A nanobody against a Parcubacteria plasmid stabilization protein

An arginine on one of the target's helices set a positive charge beside a stretch of strand and a patch of aromatic side chains. This site belonged to a plasmid stabilization protein from the Parcubacteria group, and the binder was a nanobody of 125 residues. All the structures and binding effects here were computed, and none was measured.

The target sequence was: MYTILQTSSARRQYKKLPRDVAENVAKLFTGEFAEDPFSSTLDIVKLKVPISGYRIRAGDYRILYTVEKKQITVYSIKHRKDAYRR

The starting nanobody was: QVQLVESGGGSVQAGGSLRLSCAASGSTLSTYNTGWFRQAPGKEREGVAALFRDFGPPYYANSVKGRFTVSLDNAKNTVYLQMNSLKPEDTALYYCAATKRFIIYGVPAELFDYWGQGTQVTVSA

Computed backbone of the complex, before any changes:
Amino acid sequence: MYTILQTSSARRQYKKLPRDVAENVAKLFTGEFAEDPFSSTLDIVKLKVPISGYRIRAGDYRILYTVEKKQITVYSIKHRKDAYRR
Amino acid sequence: QVQLVESGGGSVQAGGSLRLSCAASGSTLSTYNTGWFRQAPGKEREGVAALFRDFGPPYYANSVKGRFTVSLDNAKNTVYLQMNSLKPEDTALYYCAATKRFIIYGVPAELFDYWGQGTQVTVSA
Repeated sequence: MYTILQTSSARRQYKKLPRDVAENVAKLFTGEFAEDPFSSTLDIVKLKVPISGYRIRAGDYRILYTVEKKQITVYSIKHRKDAYRR
Repeated sequence: QVQLVESGGGSVQAGGSLRLSCAASGSTLSTYNTGWFRQAPGKEREGVAALFRDFGPPYYANSVKGRFTVSLDNAKNTVYLQMNSLKPEDTALYYCAATKRFIIYGVPAELFDYWGQGTQVTVSA
């Protein structure tokens, strides 16, 4: 089971989500994703940058994270139109 | 700096209940992630339950799901662990812990900065 951390910016982004989106993201974090953040049953893409960076889709939102050892660090939660800015 | 003091431990027969308390001073607990850990003799410390200050559900170890409930009383600045249907396997020294780290899910002891002294729970057959 992986520990899931977030950056302060990702925490702020999470708090701004519509309620239904926030609930779905919470279910994602407490389900299969926590057991396997590389699962082929999830819509996950390996990113070129940063090293150990990944993206998982949650509806119209994109969640960007890194994985090191047994820790997942979520650093961005944005609507797909904004996901790769900054 | 938060200081944590556990209480409510004791001896109980299997099937019984206990409620542990973790009273905090020096800081407001609602601004922390809080967790309950336990350590049985000869075993590694394990995370049992946690409350996350961000809007996720509480964490429970599989061995305690449905039997244990963690809660926070902001007015008393105290986190509780209600333990029902206790089993001899629940016998351990129970610790309350807290951290400002931004944890969404999981209870890795190494990420918790502040610890209480522990309270013993003994469950007899």

Numbering ran sequentially along each chain, not by an antibody scheme. In the starting model, the binder's CDR2 faced that arginine, R11, and the target's helices, while CDR3 lay along the target strand running from T3 to Q6. Each variant was built on the current lead and compared with it.

We began with R53->W and Y105->N. The binder's R53, in CDR2, had sat near the like charge of target R11, while Y105, in CDR3, had shared a backbone hydrogen bond with target I4 and packed against I4 and T30. When both mutations were introduced, predicted binding declined. The model could not place the binder reliably, so any relief of charge repulsion was impossible to judge.

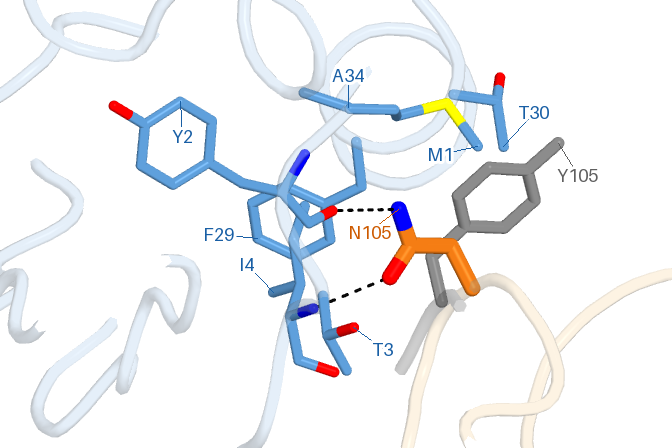
Y105->N near target I4, F29 and T30, with the old side chain gray, the new one orange and target residues blue. Only one of the repeated predictions is pictured each time, with dashes for its possible hydrogen bonds; only those that persist from model to model count as bonds in the text.

Next came D54->T and I103->V. The binder's D54 had formed a salt bridge with target R11 and a hydrogen bond to Q6, and its I103 had rested on target L5. The predicted grip loosened, and no dependable pose emerged. Losing the charge opposite R11 was a plausible cause, though the smaller valine may have contributed.

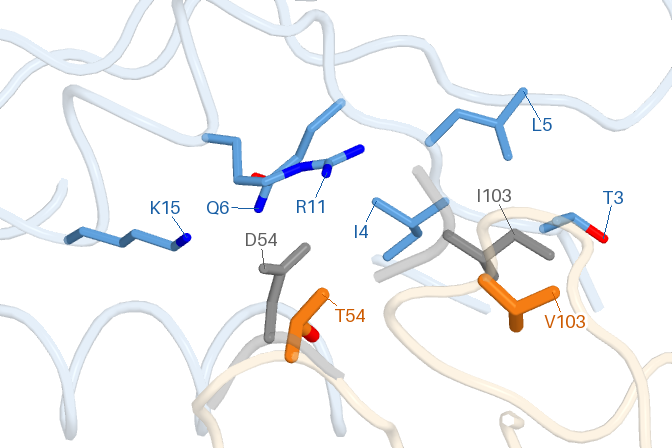
D54->T and I103->V, with target L5, Q6 and R11.

Another variant paired F55->Y with P57->L in CDR2, where F55 had touched target Y14 and P57 target T30. It was a predicted improvement on the starting design and became the current lead. Y55 hydrogen-bonded to target Q6 and packed among Q6, Y14, A26 and F29, while L57 spread over A26, K27 and T30. Both seemed to cover more of the helical face, and the gain belonged to the pair.

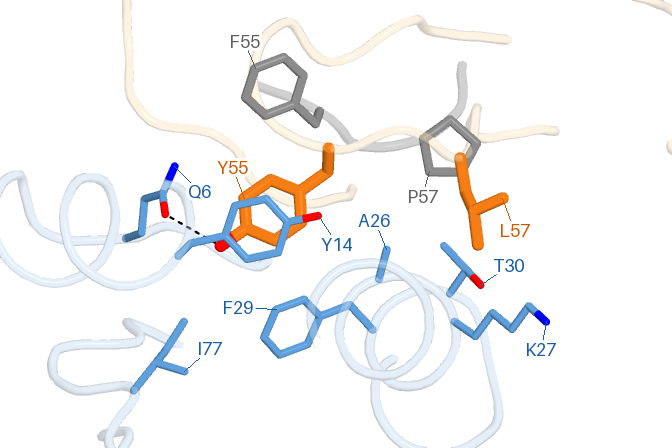
F55->Y and P57->L, with target Q6, Y14, A26, K27, F29 and T30.

Y55->E and Y105->Q then replaced that new tyrosine, seated among target Q6, Y14, A26 and F29, and the CDR3 tyrosine, lying against target I4, T30 and A34. Predicted binding afterward was much weaker, with no trustworthy pose. Flexible polar side chains probably made poor substitutes for rings on these largely nonpolar surfaces.

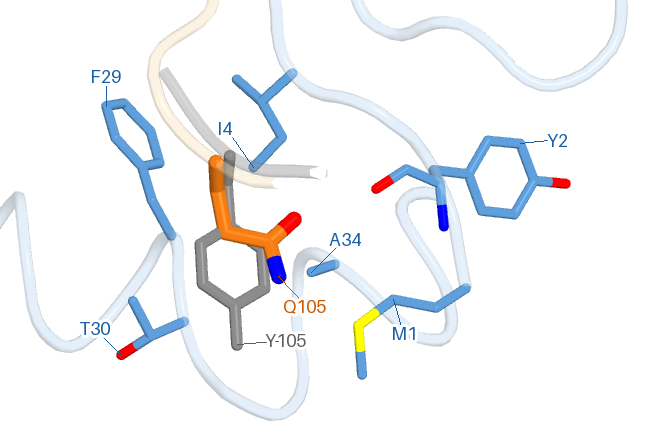
Y105->Q, with target I4, F29, T30 and A34.

G56->L and I104->F followed. The binder's G56 had no steady contact, whereas I104 shared a backbone hydrogen bond with target I4 and packed against I4, L5, Q6, F29 and V74. With these mutations, the modelled binder appeared to hold the target far less tightly. Its placement became uncertain, and crowding by either larger side chain was a possible explanation.

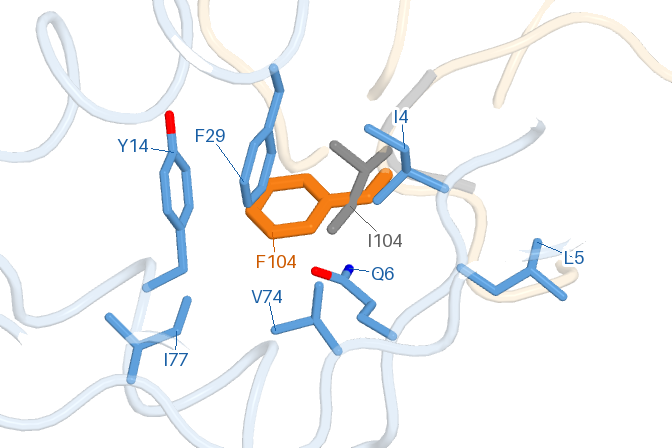
I104->F, with target I4, L5, Q6, F29 and V74.

The same positions then received G56->S and I104->V, again replacing the free glycine and the isoleucine nestled between the target's strand and F29. These mutations made predicted binding stronger and entered the current lead. S56 found no steady partner, and V104 kept the isoleucine's contacts except V74, while the binder's L57 drew away from target A26 and K27. The contacts did not explain the gain.

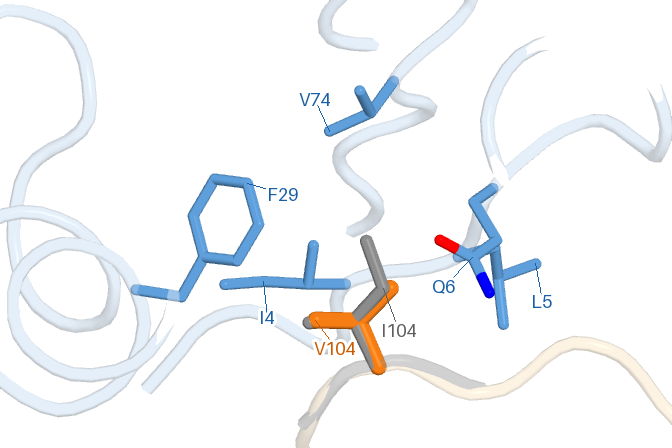
I104->V, with target I4, L5, Q6, F29 and V74.

I103->F and V104->F put rings where the binder had touched target L5 from the first position, and I4, L5, Q6 and F29 from the second. When they were introduced, predicted binding fell sharply, and no reliable pose remained. Both variants carrying F104 had now fared badly, suggesting limited room there, although neither tested it alone.

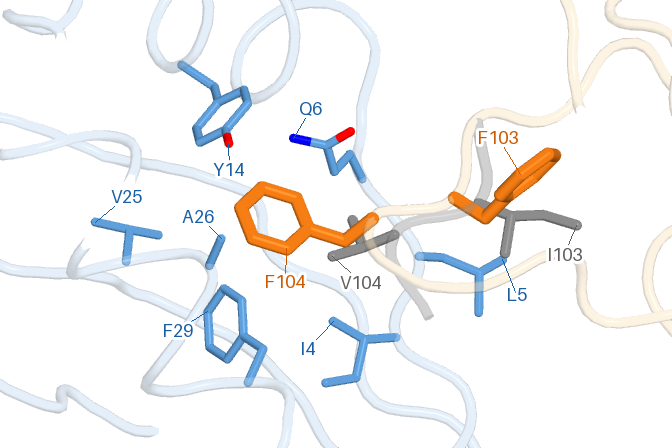
I103->F and V104->F, with target I4, L5, Q6 and F29.

Y55->L and Y105->N replaced the binder's tyrosines facing target Q6, Y14, A26 and F29 on one side and I4 and T30 on the other. The computed grip loosened greatly, leaving the pose unresolved. Leucine kept nonpolar character without the ring or hydroxyl, but its effect could not be separated from the asparagine's.

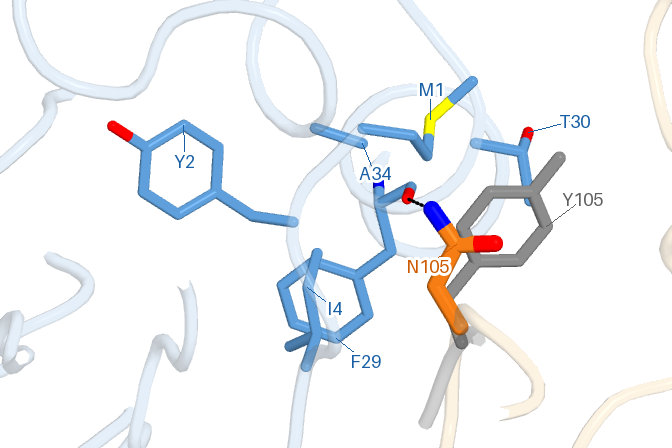
Y105->N, with target I4, F29, T30 and A34.

Y105->N was then made alone, removing the ring that lay on target I4 and T30. This variant was a large predicted regression from the current lead. N105 kept its contacts with I4 and hydrogen-bonded to the backbone of target F29, but left T30. Elsewhere, the binder's D54 lost its bond to target Q6, and V104 lost L5, while L57 and Y59 gained A26 and M1. The new hydrogen bond apparently could not replace the ring's broad packing, and this mutation may have accounted for much of the loss in the earlier pairs containing it.

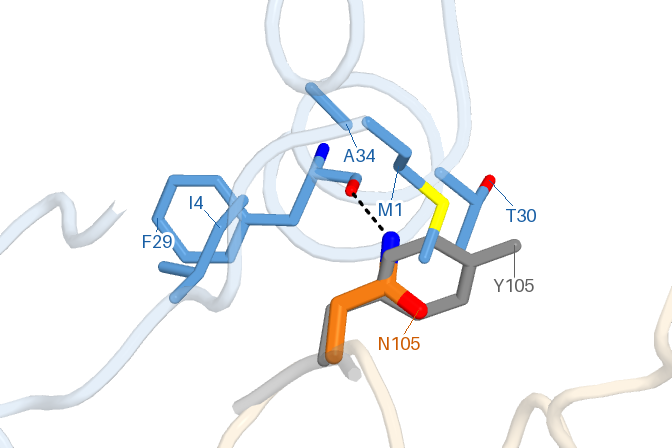
Y105->N, with target M1, I4, F29 and T30.

F102->N changed a CDR3 residue that shared a backbone hydrogen bond with target Q6 and lay across Q6, T7, S8 and R11. Predicted binding after the mutation was stronger, and it joined the current lead. N102 retained only the backbone bond and packing with Q6, while the binder's Y59 came to touch target M1. This polar corner may have suited a small amide better than a hydrophobic ring, even with less contact.

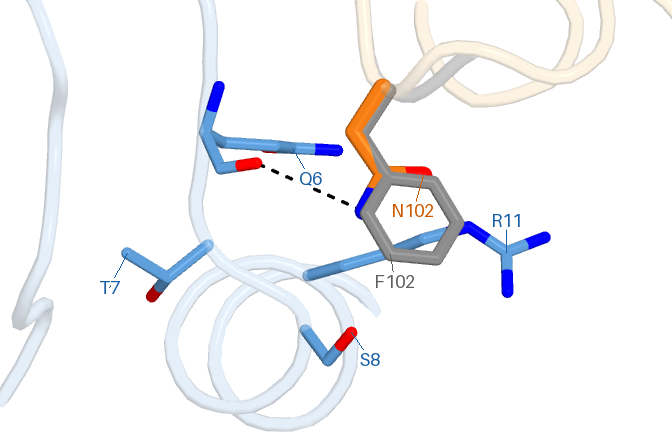
F102->N, with target Q6, T7, S8 and R11.

D54->A and L57->I altered the binder's partner for target R11 and Q6, and a leucine that again lay over target A26, K27 and T30. With them, the binder was predicted to hold much less tightly. I57 kept the same neighbors, but A54 only grazed target Q6, R11 and Y14. The missing salt bridge and hydrogen bond were the likelier cause.

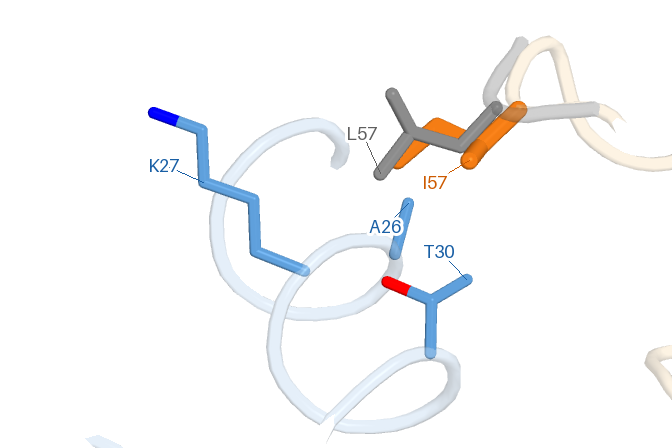
L57->I, with target A26, K27 and T30.

R53->K and Y59->L changed the binder's arginine near target R11 and its tyrosine on target M1. The pair made predicted binding weaker. K53 still put positive charge near R11, L59 still touched M1, and the binder's D54 even gained a salt bridge with target K15. These contacts left the decline unexplained.

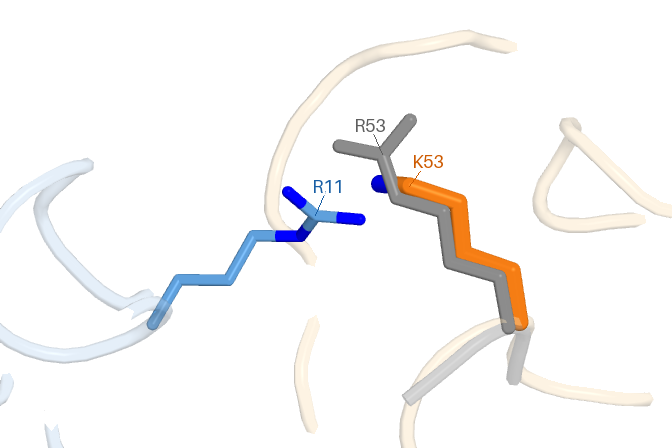
R53->K, with target R11.

In CDR3, I103->V and P108->L replaced residues resting on target L5 and T3, respectively. When they were introduced, computed binding declined. V103 stayed on L5 and L108 reached both T3 and Q71, but the binder's D54 lost its hydrogen bond to target Q6. A small shift in the binder's seating may have outweighed the added packing.

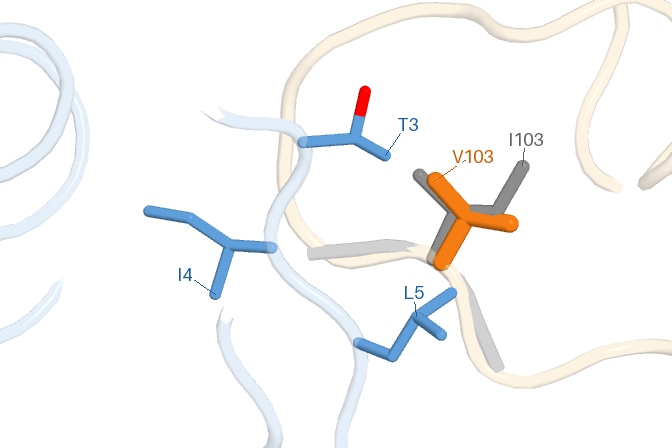
I103->V, with target T3, I4 and L5.

P58->T and P108->T exchanged two binder prolines, the first without steady contact and the second packed on target T3. The predicted grip tightened, and this variant became the current lead. T58 remained without a steady partner, while T108 hydrogen-bonded to T3. The binder's V104 stopped packing on target L5, and Y105 on I4. Pairing threonine with threonine may have helped, but so might a change in loop shape at either position.

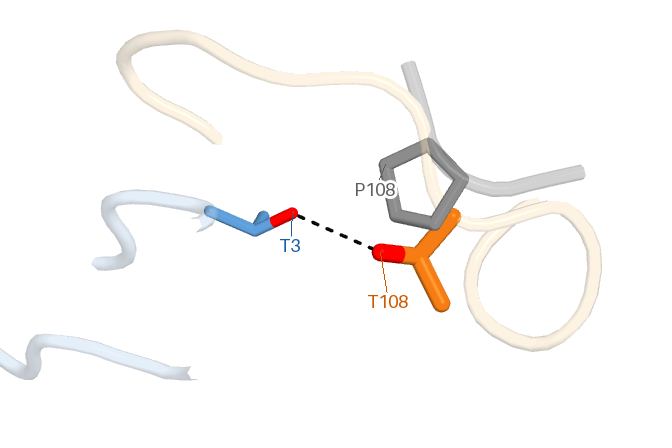
P108->T, with target T3.

Y55->F removed just the hydroxyl from the binder's tyrosine, which bonded to target Q6 and packed on Y14, A26 and F29. The variant was a predicted step down from the current lead. F55 kept the nonpolar contacts but lost Q6. That pointed to a useful role for the hydroxyl, and suggested it had contributed to the earlier gain alongside L57.

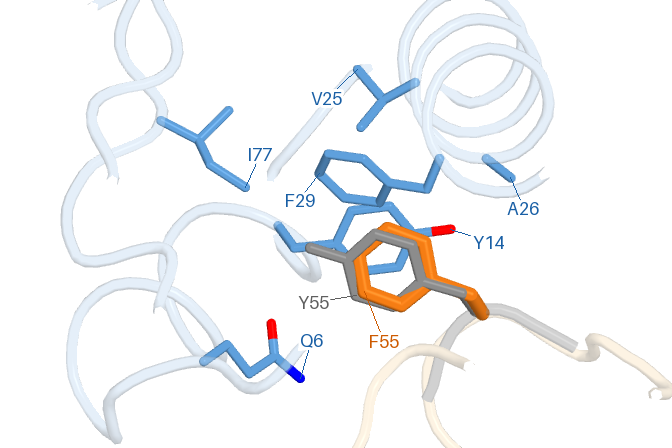
Y55->F, with target Q6, Y14, A26 and F29.

Y105->N was also paired with V107->H. The binder's Y105 now packed on target M1 and T30 and kept its backbone bond to I4, while V107 merely brushed target T3. Predicted binding afterward was weaker. N105 touched M1 and I4 and bonded to the backbone of F29, and H107 made no steady contact. Once more, the ring's packing on T30 was gone, a likely part of the cost.

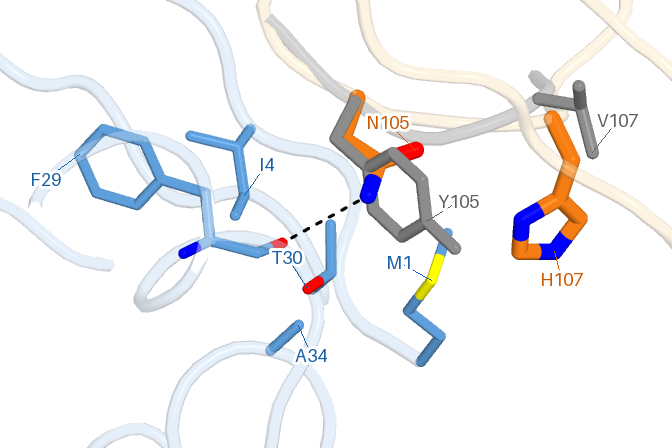
Y105->N and V107->H, with target M1, I4, F29 and T30.

D54->P changed only the binder's aspartate, with its salt bridge to target R11 and hydrogen bond to Q6. With proline there, the modelled binder appeared to hold less tightly. P54 made only glancing contact with target Q6, R11 and Y14. Proline may also have strained the loop, but every variant lacking this aspartate had declined, which argued for its charge and hydrogen bonding.

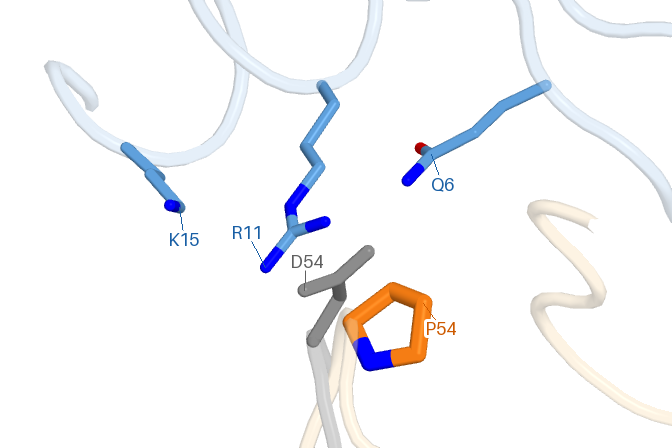
D54->P, with target Q6, R11 and K15.

The best design overall carried F55->Y, G56->S, P57->L, P58->T, F102->N, I104->V and P108->T. It was predicted to bind far better than the start, with a confidently modelled interface.

Its sequence was: QVQLVESGGGSVQAGGSLRLSCAASGSTLSTYNTGWFRQAPGKEREGVAALFRDYSLTYYANSVKGRFTVSLDNAKNTVYLQMNSLKPEDTALYYCAATKRNIVYGVTAELFDYWGQGTQVTVSA

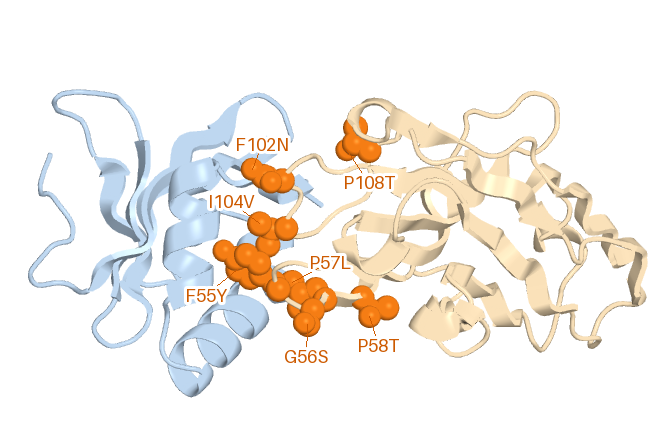
The final complex, with the target pale blue, the binder pale orange and side chains differing from the start as orange spheres.

On the helical side of this target, the predictions favored an aspartate at binder position 54 to meet target R11 and Q6, and a tyrosine at 55, its ring among Y14, A26 and F29 and its hydroxyl on Q6. Leucine at 57 covered target A26 and T30, and tyrosine at 59 touched M1, though neither was tested alone.

Along the strand, they favored backbone hydrogen bonds from binder positions 102, 104 and 105 to target Q6 and I4, with a small polar asparagine at 102 and a tyrosine at 105 lying on target M1 and T30. Modest branched side chains at 103 and 104 and a threonine at 108 facing target T3 completed the interface, on evidence from paired mutations. The predictions argued against removing the acid at 54, the hydroxyl at 55 or the ring at 105, and, less certainly, against aromatic bulk at 104.